Biochemist: A phenylalanine juts from a helix of our target, a DUF6455 family protein from Ruegeria, with charged side chains nearby. An 81-residue minibinder is modelled against that face.

Target: MPVITNSMRQPDQLPVMAKALDVNLEQAVIDGKIHNFQRHDAAFRCQKCSEKPACETWLANNRVGAAKTPNYCRNKVLLEELRIG

Starting binder: MRERVNRIYRETLREEGGNIAALREIHRRIRRELGGEMSARQRRLLDSFMAWAISLVRREGRFDEEQFTNAFRFFVRENLN

Computed backbone of the complex, before any changes:
């Protein structure tokens, strides 16, 4: 059985949201565009997010090419700035 | 120095409340009391962290204490001895 066991990563929608906006956070840290503590904070925000069901639904319909996050996304500032720059 | 930096952070937040003024006071106290014990790289990283935190609060219009405390602990662990 293929285990799409992102359940260990279920509280962390951050890489999926980043991909929706064509943002690679790991590369952004490597390129010096953000510091590692900014990526760490982004992950923590996703872990504590209260909008996970809505986020999952949105991501299912916005897998790539999105211009903006949903309005409730706690990483909106970070991701949209990285999408532009 | 980690323990002293974390203590300054916690005590200043308790005194000032969660806002930009508290973040500036945390930055000032750490630089004053421990800046001489830091390398130039560590001081630059501290300045970058505090500027980032202030900028984020300003753009979001709110201060999430749990979030910033988690970020600060990570910063201290990864970047200060």
């Amino acid at each position: 059985m293929p285990v799409i066991t992102n359940s260990m990563r279920q509280p962390d929608q951050l890489p999926v949201m980043a991909k929706a906006l064509d943002v690679n956070l790991e590369q952004a840290v490597i390129d010096g565009k953000i510091h590692n503590f900014q990526r760490h904070d982004a992950a923590f925000r996703c872990q504590k997010c209260s909008e996970k069901p809505a986020c999952e639904t949105w991501l299912a319909n916005n897998r790539v090419g999105a211009a903006k996050t949903p309005n409730y996304c706690r990483n909106k500032v970070l991701l949209e700035e990285l999408r532009i720059g | 120095m980690r323990e002293r930096v974390n203590r300054i952070y916690r005590e200043t937040l308790r005194e000032e409340g969660g806002n930009i003024a508290a973040l500036r006071e945390i930055h000032r106290r750490i630089r004053r009391e421990l800046g001489g014990e830091m390398s130039a790289r560590q001081r630059r990283l501290l300045d970058s962290f505090m500027a980032w935190a202030i900028s984020l609060v300003r753009r979001e219009g709110r201060f999430d204490e749990e979030q910033f405390t988690n970020a600060f602990r990570f910063f201290v662990r990864e970047n200060l001895n």

Structural biologist: That is the target's F37, which faces the binder's third and fourth helices. All the structures and outcomes here are computed predictions, not measurements.

Biochemist: We begin with A71->Y and N79->Y in the binder's fourth helix. What happens?

Structural biologist: A71 grazes the target's D41, and N79 its N36. Predicted binding is greatly reduced, and the model cannot place the binder reliably. There may be no room for one or both rings.

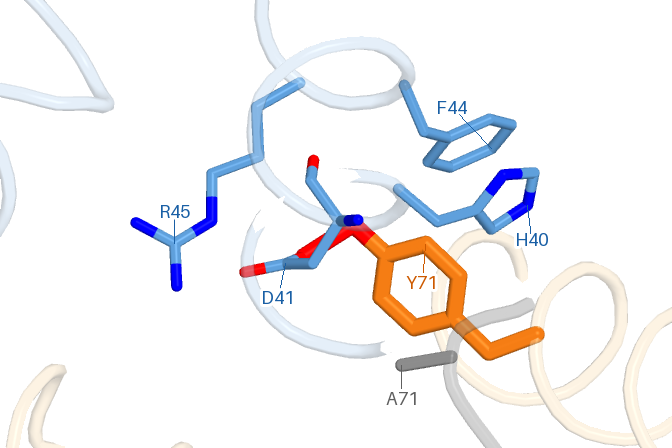
A71->Y near target H40, D41, F44 and R45, with the old side chain gray, the new one orange and target residues blue. These views use one predicted model apiece and draw its polar contacts as dashes; the text goes by what most predictions agree on, which may be fewer bonds.

Biochemist: What about Q67->K with F75->V, in the same helix?

Structural biologist: Q67 hydrogen-bonds to the target's D41 and R45, while F75 rests on F37. The pair ranks far worse, with no dependable docking. Lysine may repel R45, and valine would cover less of F37; either could be responsible.

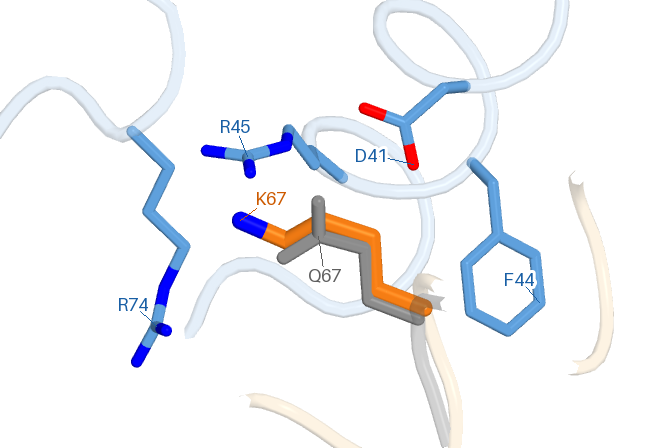
Q67->K overlaid on the working design's pose, beside target D41, F44, R45 and R74.

Biochemist: And F74->N alone?

Structural biologist: The binder's F74 lies against the target's N36, F37 and H40. Predicted affinity is much lower. Asparagine only brushes H40, and binder L56 and N70 lose contacts too, suggesting that the ring helps seat the wider interface.

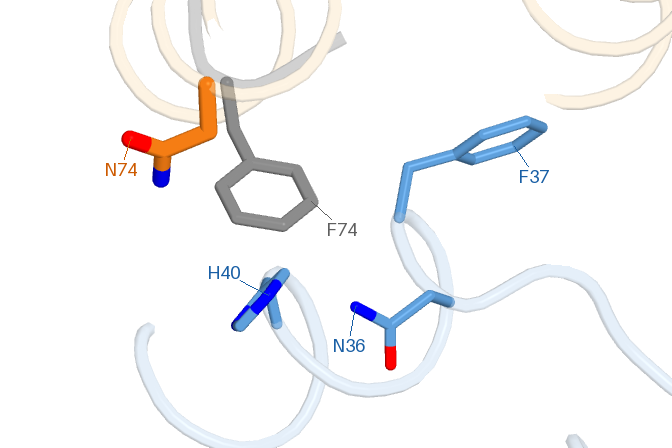
F74->N beside target N36, F37 and H40.

Biochemist: How do R59->F and N70->K fare?

Structural biologist: R59, in helix three, touches the target's V77 and forms a salt bridge with E81. N70, in helix four, hydrogen-bonds to H40 and meets F44. This variant is far less likely to bind, by the model, and its placement is uncertain. Losing the salt bridge may contribute, but lysine could also be at fault.

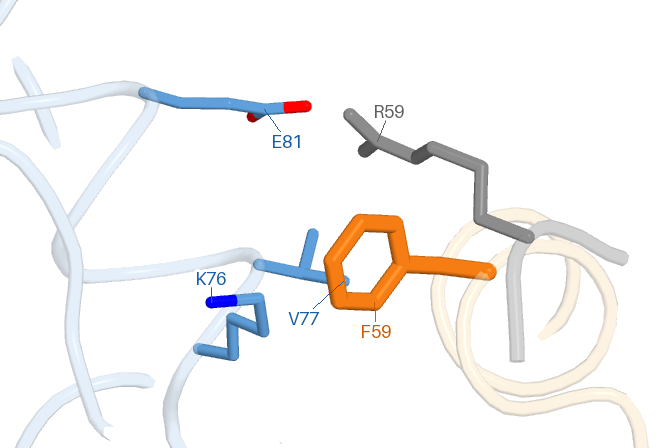
R59->F overlaid on the working design's pose, near target K76, V77 and E81.

Biochemist: What does F75->K do?

Structural biologist: It replaces a ring that contacts the target's F37. The mutation is predicted to be severely damaging, and no convincing complex emerges. A charged side chain probably suits that aromatic surface poorly.

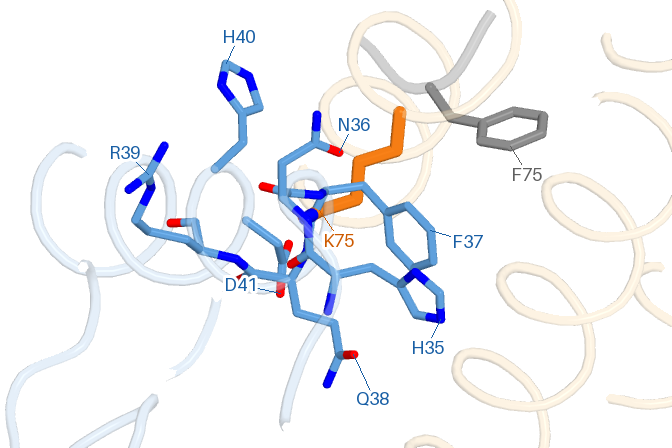
F75->K overlaid on the working design's pose, facing target residues H35 through D41.

Biochemist: Suppose we combine R62->H and F74->H.

Structural biologist: The binder's loop residue R62 sits near the target's like-charged R74, and F74 spans N36, F37 and H40. The combination ranks much worse. H62 finds no lasting partner, H74 reaches only H40, and binder L56 leaves V77. The resemblance to F74->N suggests that lost F37 contact matters, though both mutations may contribute.

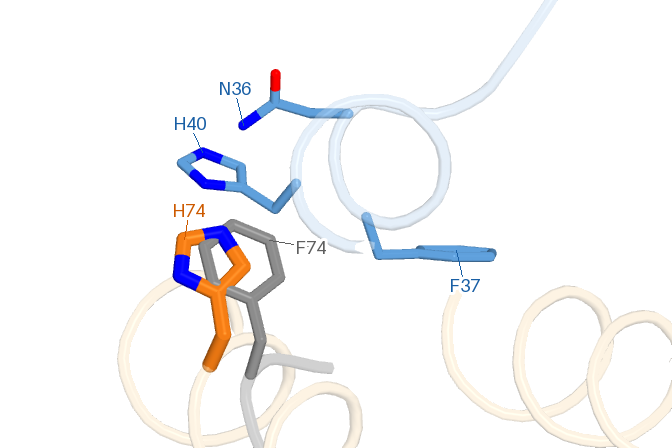
F74->H beside target N36, F37 and H40.

Biochemist: What about S48->H, in helix three?

Structural biologist: S48 sits against the target's loop residue H35. Predicted binding is reduced. Histidine keeps that contact and even adds a hydrogen bond to H35, so the contacts don't explain the loss.

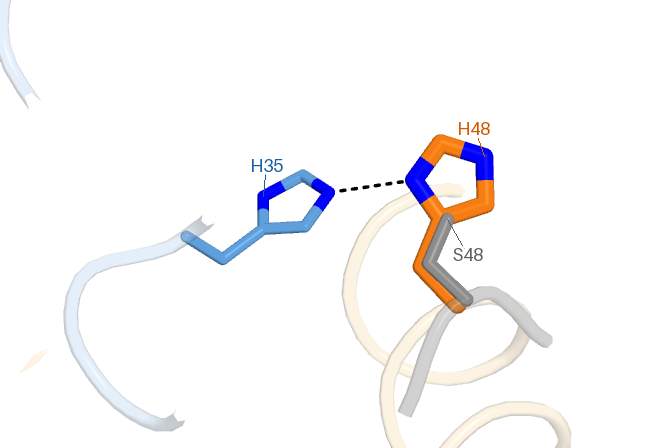
S48->H next to target H35.

Biochemist: And L45->I together with A71->E?

Structural biologist: L45, in helix three, just reaches the target's H35, and A71 just reaches D41. They are predicted to be highly damaging together, leaving the binding position unresolved. Glutamate might crowd and repel D41, but isoleucine's part is unknown.

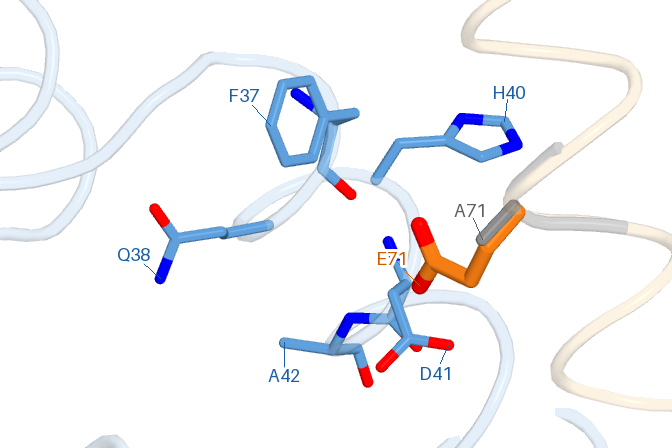
A71->E overlaid on the working design's pose, near target F37, Q38, H40, D41 and A42.

Biochemist: Where does E66->I leave us?

Structural biologist: E66, in helix four, leans on the target's F44 and pairs with K48. Predicted binding is essentially unchanged. Isoleucine keeps the F44 contact without the salt bridge, so that charge pair seems dispensable. The starting sequence remains the working design.

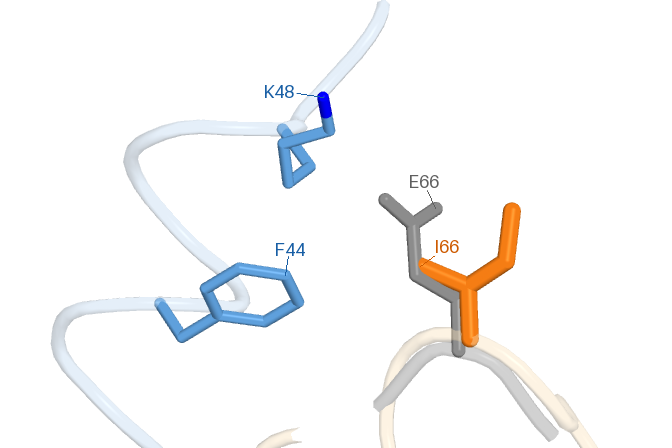
E66->I beside target F44 and K48.

Biochemist: What comes of N6->L and G61->N?

Structural biologist: Neither N6, in helix one, nor G61, in the loop after helix three, contacts the target consistently. This variant ranks better and becomes the working design. The new side chains also lack regular target partners, but binder R62 now lies against target R74. The effect may be indirect, through helix stability or loop shape, and neither mutation can be credited alone.

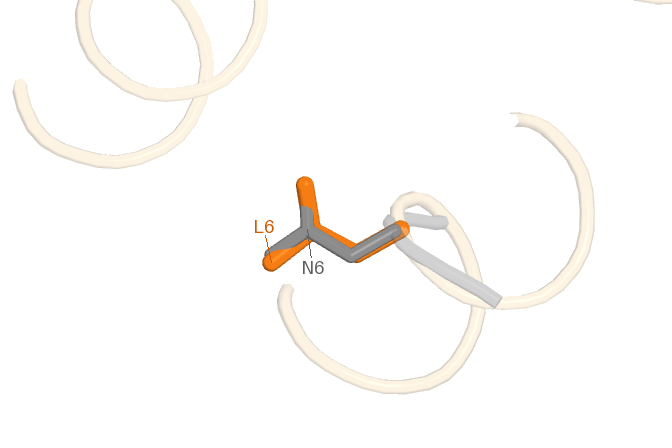
N6->L, with no target residue close enough to draw.

Biochemist: On that background, how about Y9->F with N70->H?

Structural biologist: Y9, in helix one, has no persistent target contact; N70 hydrogen-bonds to H40 and touches F44. The pair ranks about the same, so it isn't kept. F9 stays off the interface, while H70 touches both target rings without the hydrogen bond. Binder E78 gains one to N36, perhaps compensating.

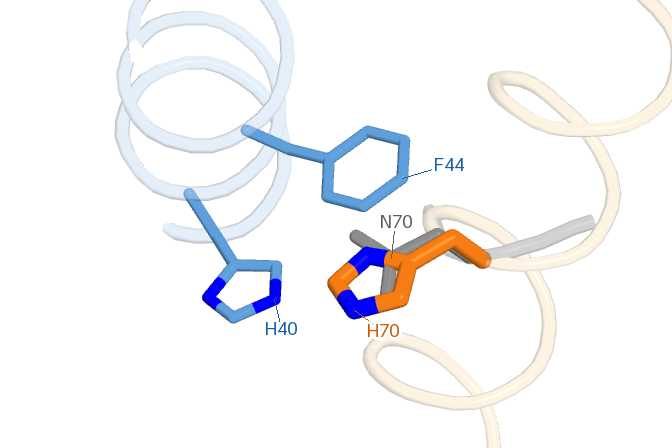
N70->H beside target H40 and F44.

Biochemist: And F49->W with W52->N, in helix three?

Structural biologist: Both original residues contact the target's F37, and W52 extends across Q38 and D41. Predicted affinity is far lower, with no trustworthy arrangement of the chains. Enlarging one ring while removing the other plausibly spoils the fit around F37.

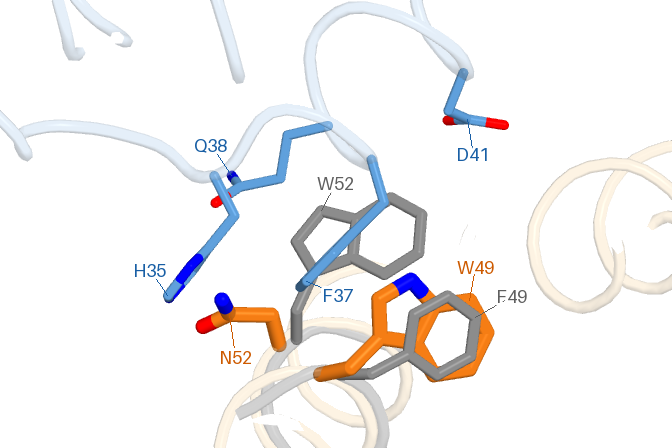
F49->W and W52->N overlaid on the working design's pose, near target H35, F37, Q38 and D41.

Biochemist: What does N70->H do by itself?

Structural biologist: Again it replaces the partner of the target's H40 and F44. It is predicted to be tolerated, with no real gain, so N70 stays. Here histidine preserves both the H40 hydrogen bond and the F44 contact, apparently doing asparagine's job. Binder E78 again bonds to N36.

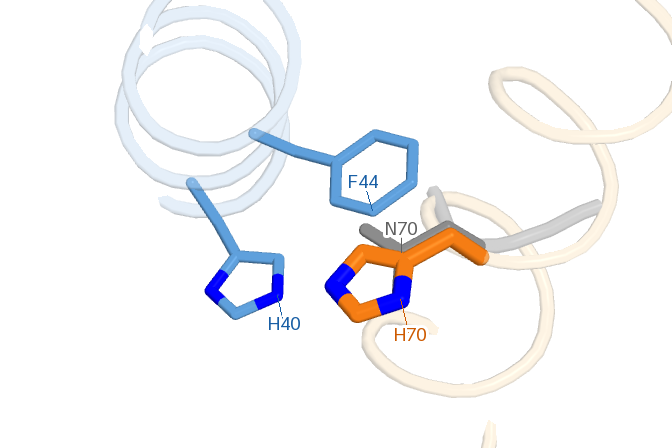
N70->H alone, with target H40 and F44.

Biochemist: How does R59->S turn out?

Structural biologist: In the working design, R59 touches the target's V77 and E81, forming a salt bridge with the latter. The mutant is less likely to bind, by the model. Serine holds neither partner, and binder R62 and A71 lose contacts with R74 and D41. Arginine's reach and charge probably secure this edge.

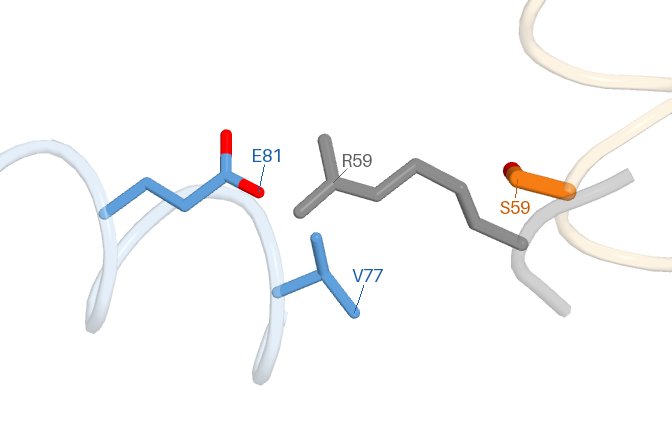
R59->S near target V77 and E81.

Biochemist: What about Q67->E?

Structural biologist: Q67 now hydrogen-bonds to the target's D41, R45 and R74, and also touches F44. Predicted binding is improved, and the mutation joins the working design. Glutamate stays against F44 and R45 and forms salt bridges with R45 and R74, while binder D64 gives up its bridge to R74. A negative charge with glutamine's shape likely complements the two arginines better.

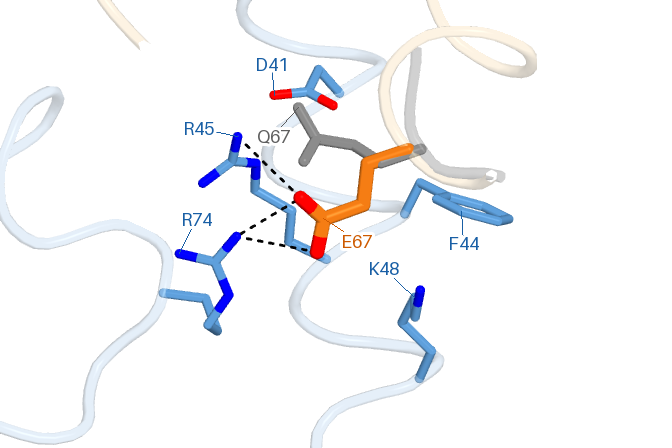
Q67->E among target D41, F44, R45, K48 and R74.

Biochemist: And W52->Y plus E60->S?

Structural biologist: W52 covers the target's F37, Q38 and D41; E60, also in helix three, forms salt bridges with R45 and R74. This round ranks far worse. Tyrosine keeps those contacts and adds hydrogen bonds to D41 and R45, but serine engages nothing steadily. Binder L56 and R62 lose contacts, although D64 regains R74. The missing E60 bridges are a plausible cause, but the smaller ring may matter too.

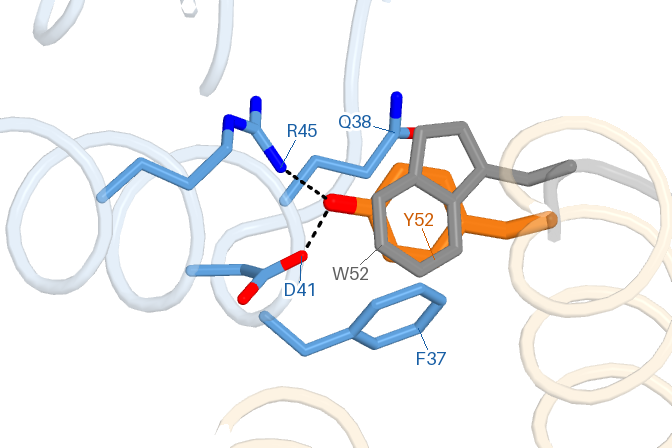
W52->Y beside target F37, Q38, D41 and R45.

Biochemist: What happens with R59->Q and N70->E?

Structural biologist: R59 pairs with the target's E81, and N70 meets H40 and F44. Predicted affinity is lower. Glutamate preserves N70's contacts, while glutamine touches V77 without bridging to E81, and binder L56 and R62 lose their contacts. That echoes R59->S, though N70->E isn't cleared.

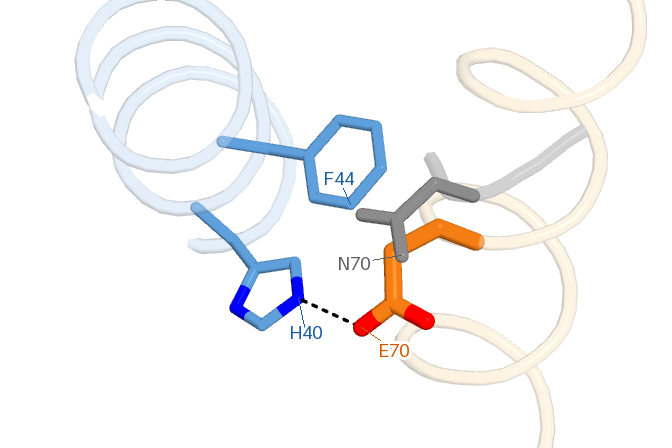
N70->E beside target H40 and F44.

Biochemist: Which design comes out on top?

Structural biologist: The one carrying N6->L, G61->N and Q67->E. It ranks far better than the start, with a confidently predicted interface.

Final binder: MRERVLRIYRETLREEGGNIAALREIHRRIRRELGGEMSARQRRLLDSFMAWAISLVRRENRFDEEEFTNAFRFFVRENLN

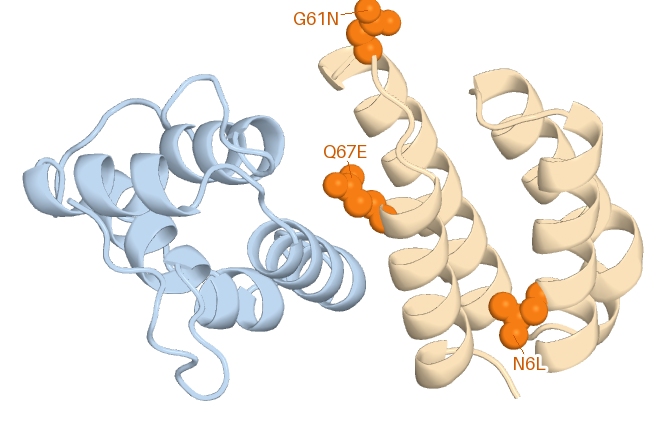
The final complex, with the target pale blue, the binder pale orange and side chains that differ from the start as orange spheres.

Biochemist: So what does this target want from a binder?

Structural biologist: The predictions favor an aromatic cluster around the target's F37, made of binder F49, W52, F74 and F75, with the clearest evidence for the last two. They also favor matched charges: glutamates at binder positions 60 and 67 facing the target's R45 and R74, and arginine at 59 facing E81, beside L56 on V77.

Binder position 70 accepts asparagine or histidine against H40 and F44, and 66 accepts glutamate or isoleucine. L6 and N61 are favored as a pair. Avoid polar replacements at 74 and 75, serine at 59 and histidine at 48. Keeping 71 small looks prudent, although larger residues there appear only alongside other mutations.